# Tuning a minibinder against a Bacillaceae ABM domain protein

The target was an ABM domain-containing protein from Bacillaceae, and the sequence used may represent just one domain of it.

Target sequence: MIIEKAYFVIHEGLETEFEKAFSEAVELIAATNGYQHYTLTKSIEAERKYMIFIEWDSLAAHTEGFMNSQRFEQFTKKMDPYLEHVEMEHLVQIHSDK

The site spanned a helical stretch, from target Leu59 to Asp80, and the neighbouring strand surface, mainly Val86 to His90. It mixed hydrophobic side chains such as Met67, Phe72 and Met88 with polar and charged ones.

The starting binder had 83 residues: SQLEVLEQLMRGFEQFMENLPRLRPERKAQAAKEAKAAGGGKGAKIAKAAKEEDEDDDRFMNMLKNLYGQHKDRYEEAKRQQQ

This is the structural model for those sequences.
């Protein structure tokens, strides 16, 4: 299992619209074979900063399954109007209570 | 390994970025054909929508380049630390 971490900075004033748009667009991610779960979080210390965690069965599910599909293009184009900055990293889970 | 994972990610971004320009001329040609066929105000609306799609494609490509660059930087750093 791989966790995709995406860090987003949202344009000023568009946070609420982004949150709604994301809830609709995430279905494109969820349609991917190997998708498990997502969590959208908002920073309490920094304005307009969000972190999205997506659990994938494997790195290939993310890269070959989602990123190599029209759903990735559709998702990204839908999110792009809100995004001032994006960073992405992939994590393995070391410990969890579940 | 870390280098192998980073290479896999970089190849995924490179491959997708290479494929996008091949689709763009076809969409522009189709939109222009539809705008001409529709004519008038409807043709103008179609042309405006096609221009907005081109701008979205440009922003999408820039985002892909940024993500690619992040992974390339990590790859080069990992290579330096490996001796």
């Amino acid at each position: 299992m791989i966790i995709e971490k995406a860090y987003f900075v949202i344009h000023e004033g568009l946070e609420t619209e982004f949150e709604k748009a994301f809830s609709e667009a995430v279905e494109l991610i969820a349609a991917t074979n190997g998708y498990q779960h997502y969590t959208l979080t908002k920073s309490i210390e920094a304005e307009r900063k969000y972190m999205i965690f997506i659990e994938w069965d494997s790195l290939a599910a993310h890269t070959e399954g989602f990123m190599n599909s029209q759903r990735f293009e559709q998702f990204t184009k839908k999110m792009d109007p809100y995004l001032e900055h994006v960073e992405m990293e992939h994590l393995v889970q070391i410990h969890s209570d579940k | 390994s870390q280098l192998e994972v980073l290479e896999q990610l970089m190849r995924g971004f490179e491959q997708f970025m290479e494929n996008l320009p091949r689709l763009r001329p076809e969409r522009k040609a189709q939109a222009a054909k539809e705008a001409k066929a529709a004519g008038g105000g409807k043709g103008a609306k179609i042309a405006k929508a096609a221009k907005e799609e081109d701008e979205d494609d440009d922003r999408f490509m820039n985002m892909l380049k940024n993500l690619y660059g992040q992974h390339k930087d990590r790859y080069e750093e990992a290579k330096r630390q490996q001796q």

All structures and outcomes here were computed, and none was confirmed by experiment. Each step put one or more mutations into the incumbent, meaning the best design so far, and was compared with it. The first incumbent was the starting binder, which could not be placed on the target with confidence.

## Binder position 27 on helix 1

Step 1 was Arg27Glu, and the model output was unaltered binding. The mutation reversed a charge, but neither version had a reliable placement, so there were no contacts to compare.

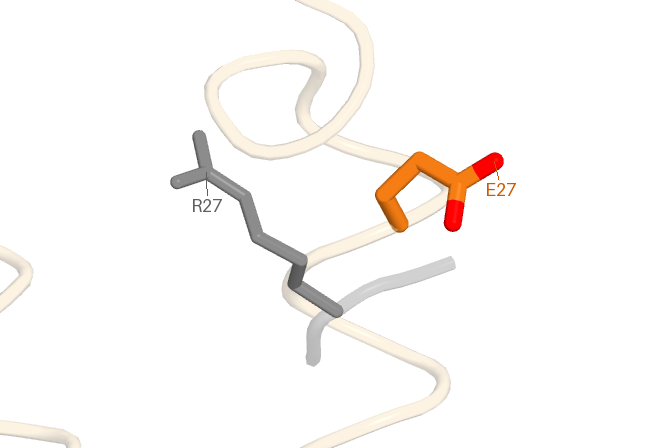
Arg27Glu, with the old binder laid onto the new pose, the old side chain gray and the new one orange; target residues, blue in close-ups, were too distant to draw. Dashes in these pictures mark polar contacts in a single prediction; only those that persist from model to model count as bonds in the text.

Step 2, Arg27Tyr, seemed binding-neutral in the prediction. An aromatic ring left the pose as uncertain as an acid had, and the binder kept Arg27.

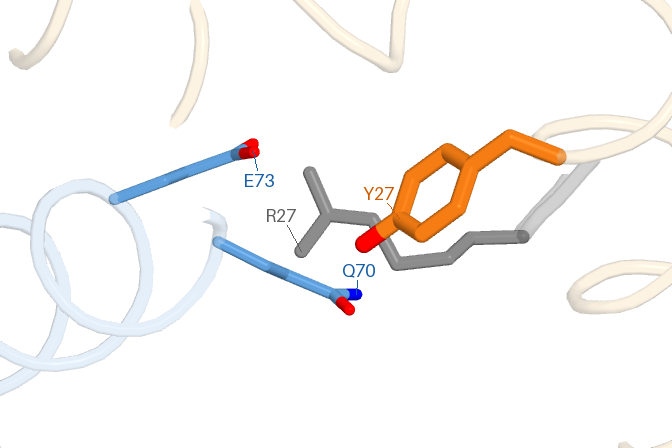
Arg27Tyr with target Gln70 and Glu73, the old binder overlaid on the new pose.

## The face of binder helix 2

In step 3, the predicted effect of Phe16Trp, Phe60Lys and Gln70Arg on binding was negative. Trading a helix 2 phenylalanine for a charged lysine may have removed useful hydrophobic surface, but with three mutations and no dependable pose, the loss could not be assigned.

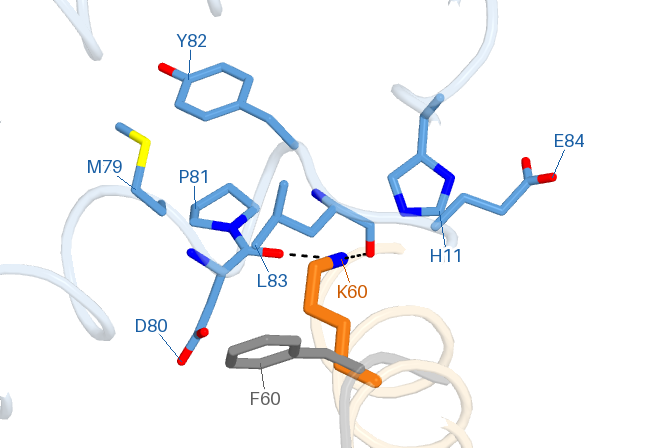
Phe60Lys with target residues including Met79, Asp80 and Leu83, the old binder overlaid on the new pose.

For step 4, Met63Lys, the model returned essentially unchanged binding. The binder still had no settled position, so this was weak evidence that a real interface would tolerate a charge there.

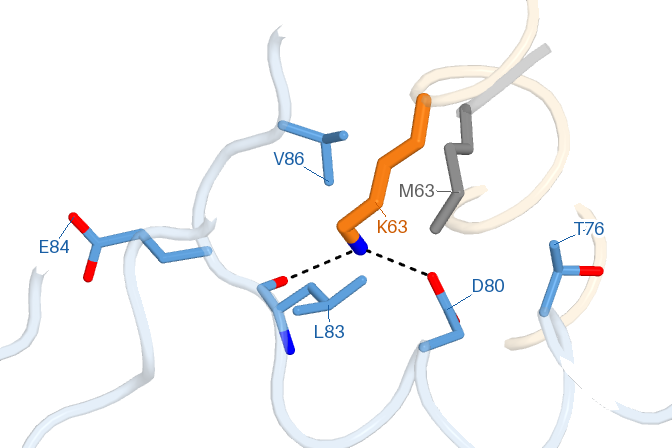
Met63Lys with target Thr76, Asp80, Leu83, Glu84 and Val86.

Step 5 combined Arg59Ser, His71Thr and Arg74Lys, and looked neutral for predicted binding. All three shortened polar side chains on helix 2, and the docking remained unresolved.

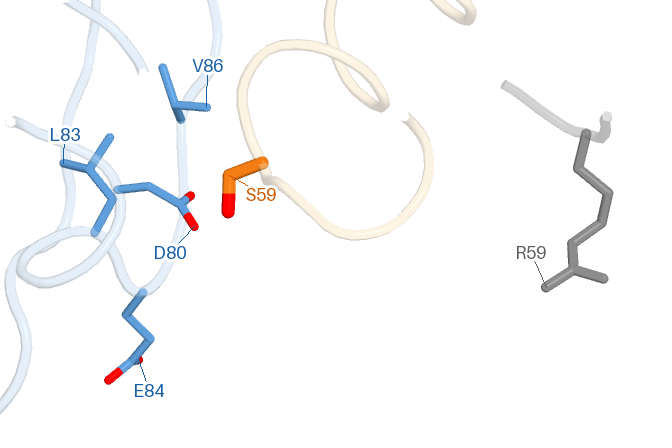
Arg59Ser with target Asp80, Leu83, Glu84 and Val86, the old binder overlaid on the new pose.

In step 6, the computed effect of Met63Phe, Gln70Tyr and Arg74Leu on binding was negative. Making helix 2 more hydrophobic in this way produced no trustworthy pose, and so no contacts to explain the drop.

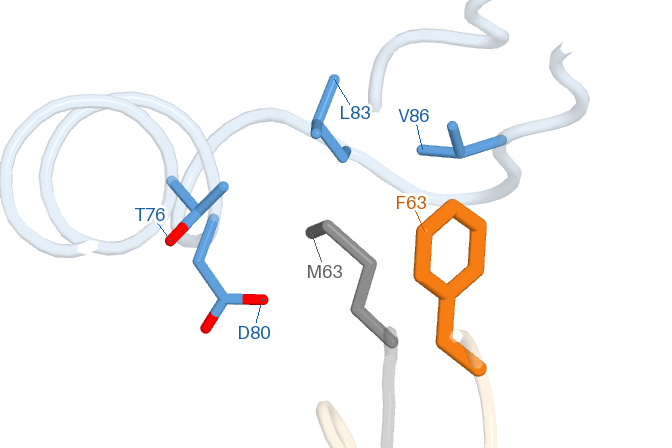
Met63Phe with target Thr76, Asp80, Leu83 and Val86.

## Hydrophobic positions on both binder helices

Step 7 was Leu20Gln, for which modelled binding stayed about the same. A polar amide replaced a greasy side chain on helix 1, with the binder's placement uncertain before and after.

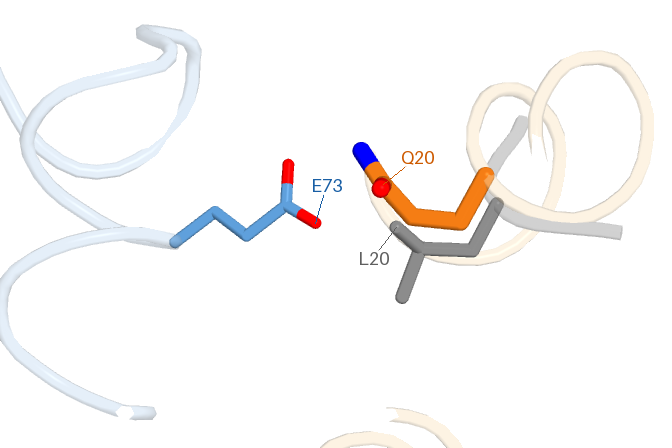
Leu20Gln with target Glu73.

Step 8, Leu64Pro, seemed to hurt predicted binding. There were no reliable contacts to consult, but proline lacks the backbone NH that a helix uses for hydrogen bonding, so distortion of helix 2 was a plausible cause.

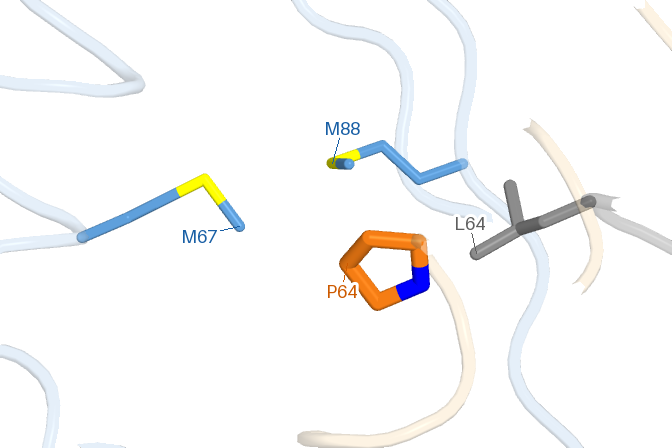
Leu64Pro with target Met67 and Met88, the old binder overlaid on the new pose.

In step 9, the predicted effect of Leu9Thr, Phe13Leu and His71Thr on binding was neutral. These smaller side chains left the pose undetermined, and their individual effects could not be separated.

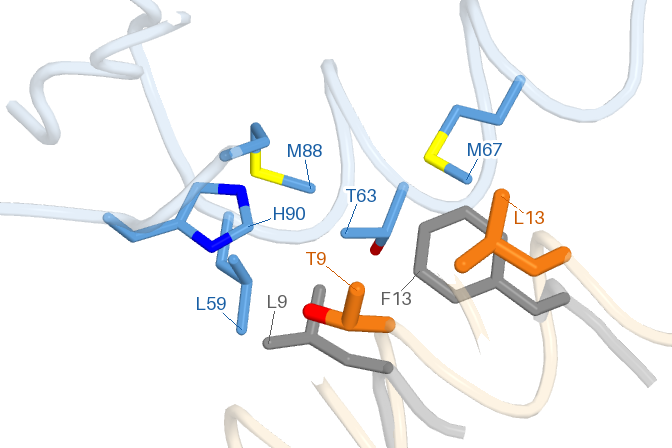
Leu9Thr and Phe13Leu with target Leu59, Thr63, Met67, Met88 and His90.

For step 10, Gln8Glu, Leu20Phe and Met63Phe, the model output was unaltered binding. This variant did adopt a defined pose. Binder Phe63 lay against target Phe72, Thr76 and Val86, and binder Phe20 against target Glu73. Binder Glu8 touched target Leu59 but also sat near the like charge of target Glu64. Repulsion may have offset the packing, though no variant tested that, and the mutations were not kept.

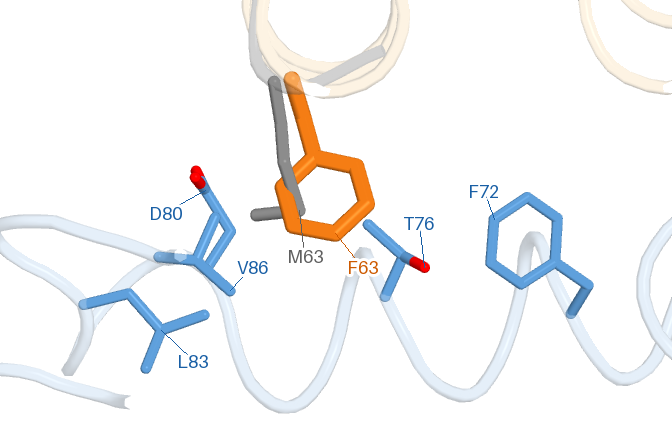
Met63Phe with target Phe72, Thr76, Asp80, Leu83 and Val86.

Step 11 brought Phe16Met, Arg59Tyr and Leu67Arg, which together appeared to weaken modelled binding. Putting a charge in place of binder Leu67 might have been costly, but without a credible pose that remained a guess.

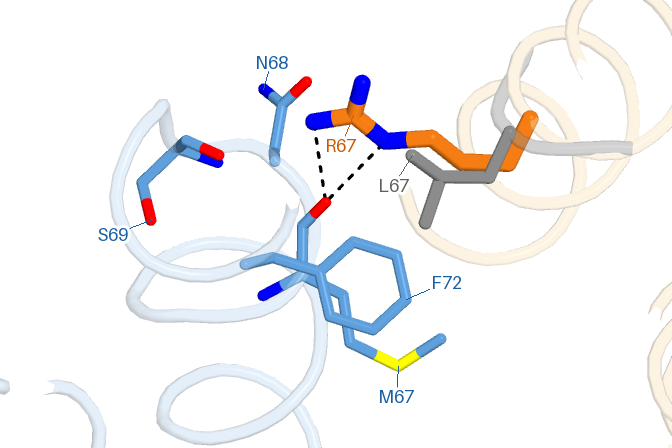
Leu67Arg with target Met67, Asn68, Ser69 and Phe72, the old binder overlaid on the new pose.

## Polar positions on binder helix 2

In step 12, the computed effect of Gln70Ile on binding was negative. No firm contacts were available, but isoleucine cannot make glutamine's side-chain hydrogen bonds and is less favourable in a helix. Every variant that replaced binder Gln70 ranked worse, although only this one isolated the position.

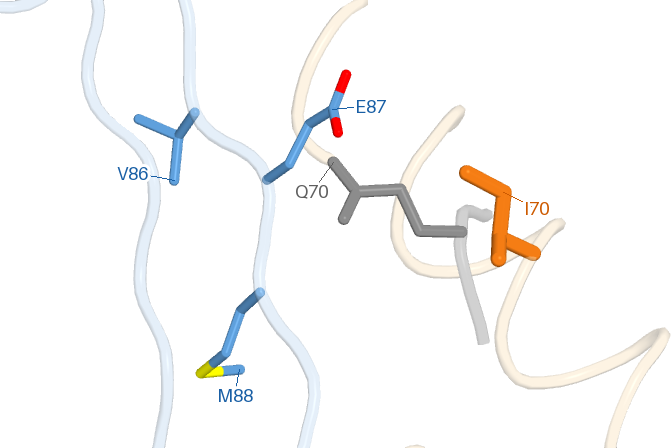
Gln70Ile with target Val86, Glu87 and Met88.

Step 13 was Asn66Asp, and the model reported much the same binding. Adding a negative charge with little change in shape did not settle the pose, and the starting binder remained the incumbent.

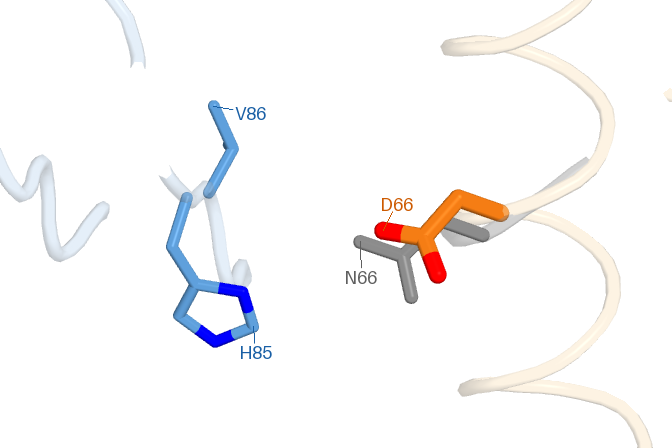
Asn66Asp with target His85 and Val86.

Step 14, Asp56Ala, seemed to help predicted binding greatly. Where the incumbent had no reliable placement, this variant docked confidently, with binder Ala56 resting against target Lys77.

An aspartate near a lysine might have looked attractive, so that contact alone did not explain the gain. However, binder Asp56 sat in an unbroken acidic run from Glu52 to Asp58, and target Lys77 was flanked by Glu73 and Asp80. Alanine plausibly eased charge repulsion, avoided the cost of stripping water from a carboxylate, and steadied the helix. Asp56Ala was carried forward.

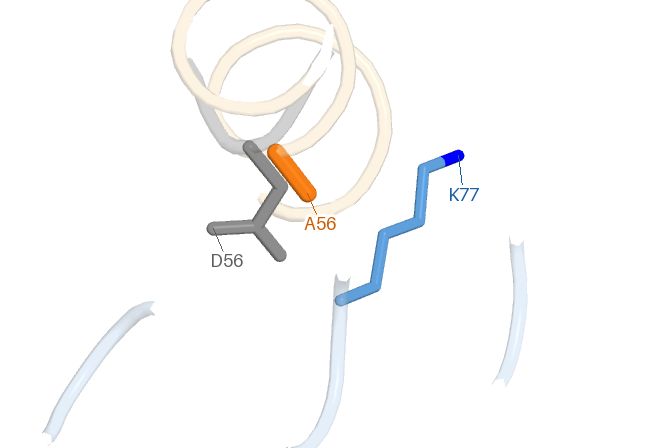
Asp56Ala with target Lys77.

## Around target Met88 and His90

In step 15, the predicted effect of Leu67Met on binding was neutral. Both side chains packed against target Met88, suggesting that either could supply the hydrophobic contact. Elsewhere, binder Gln8 gained a hydrogen bond to target Glu64, while binder Gln70 lost one to the backbone of target Met88. The incumbent kept Leu67.

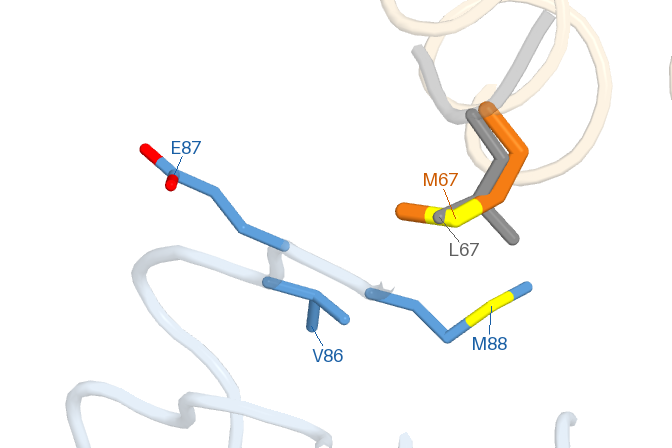
Leu67Met with target Val86, Glu87 and Met88.

For step 16, Leu9Thr, the model output was greatly improved binding. Binder Leu9 had leaned on target Thr63 and His90, whereas Thr9 both touched His90 and hydrogen-bonded to it.

Other contacts shifted too. Binder Phe13 reached target Phe72, binder Met63 reached target Asp80, and binder Leu67 exchanged target Met88 for Val86. Binder Gln70 lost its hydrogen bond to the target Met88 backbone. The smaller, polar threonine may have suited the histidine and let both helices seat differently.

Leu9Thr joined Asp56Ala in the incumbent. The same mutation had been part of the neutral step 9, where its benefit may have been masked by the accompanying mutations or by the presence of binder Asp56.

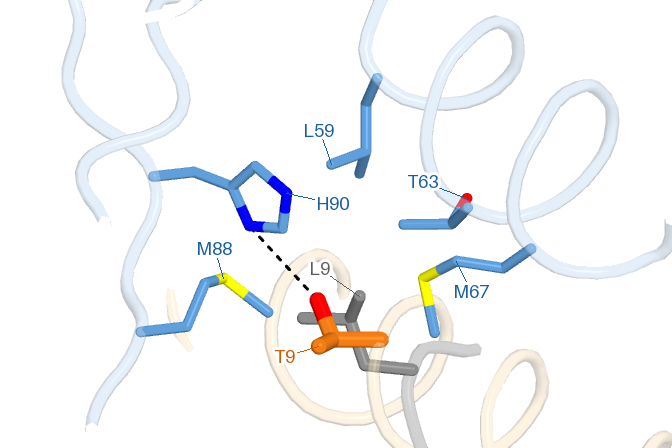
Leu9Thr with target Leu59, Thr63, Met67, Met88 and His90.

## Around target Met67 and Asn68

Step 17 combined Phe13Leu, Phe16Asp and Leu67Tyr, and seemed to help predicted binding. Binder Phe13 had contacted target Met67, Phe72 and Met88, while Leu13 retained only Met67. Binder Phe16 had spread across target Met67, Asn68, Ser69, Phe72 and Glu73, while Asp16 made a hydrogen bond to Asn68. On helix 2, Leu67 had met target Val86 and Glu87, and Tyr67 covered Val86 and Met88.

Binder Gln8 also gained a hydrogen bond to target Thr63, the backbone of binder Gly12 gained one to target Asn68, and binder Glu53 came against target Lys77. The hydrogen bond from binder Thr9 to target His90 disappeared, as did the contact between binder Met63 and target Asp80.

Less bulk on helix 1 may have let it approach the target's polar groups, while tyrosine covered the hydrophobic part of the strand. No single mutation could take the credit, and all three were kept.

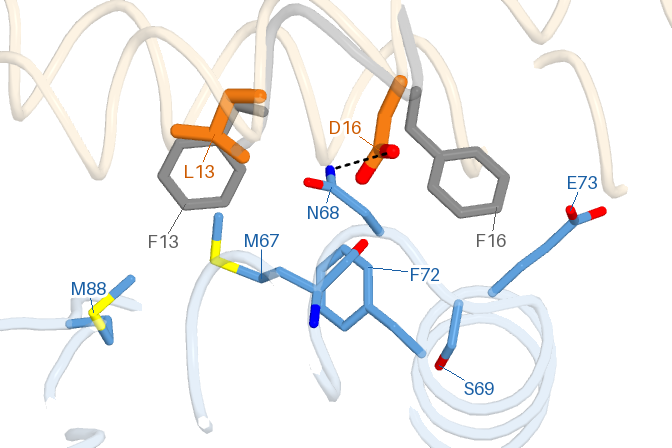
Phe16Asp and Phe13Leu with target Met67, Asn68, Ser69, Phe72, Glu73 and Met88.

## The whole interface

The best design overall came from step 17 and carried Leu9Thr, Phe13Leu, Phe16Asp, Asp56Ala and Leu67Tyr. It ranked far above the start, and its predicted interface was confident.

Final sequence: SQLEVLEQTMRGLEQDMENLPRLRPERKAQAAKEAKAAGGGKGAKIAKAAKEEDEADDRFMNMLKNYYGQHKDRYEEAKRQQQ

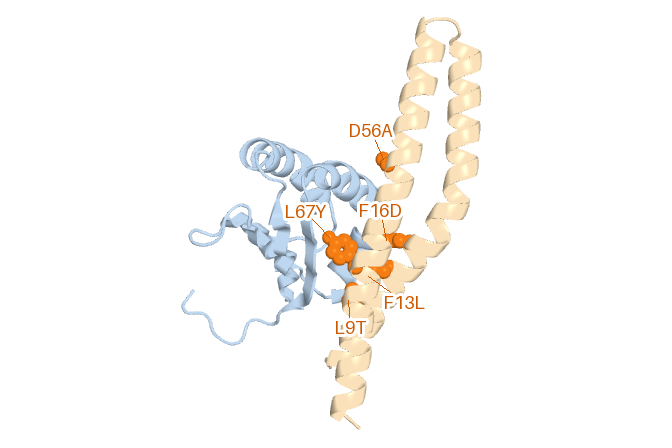
The final complex, with the target pale blue, the binder pale orange and the side chains that differ from the start as orange spheres.

The predictions most clearly favored alanine at binder position 56, against target Lys77, and threonine at position 9, against target His90. Each gave a large gain as a single mutation. Threonine's size may have mattered more than its hydrogen bond, since the design improved again as that bond was lost. Further along helix 1, the favored combination put a leucine at position 13 on target Met67, with hydrogen bonds from binder Gln8 to target Thr63 and from binder Asp16 and the Gly12 backbone to target Asn68.

On helix 2, the favored design had a hydrophobic centre, with binder Phe60, Met63, Leu64 and Tyr67 together covering target Phe72, Thr76, Val86 and Met88. Beyond it, the polar side chains of binder Gln70, His71 and Arg74 hydrogen-bonded to the target strand's backbone. Salt bridges joined binder Arg27 to target Glu73, binder Glu53 and Asp57 to target Lys77, and binder Arg59 to target Asp80. Most of these roles were read from the final model and were not tested individually.

The predictions argued against aspartate at binder position 56, leucine at 9, proline at 64 and isoleucine at 70. Overall, they favored intact helices with compact side chains facing target Lys77 and His90, hydrophobic ones over the central patch, and hydrogen-bonding partners along the strand.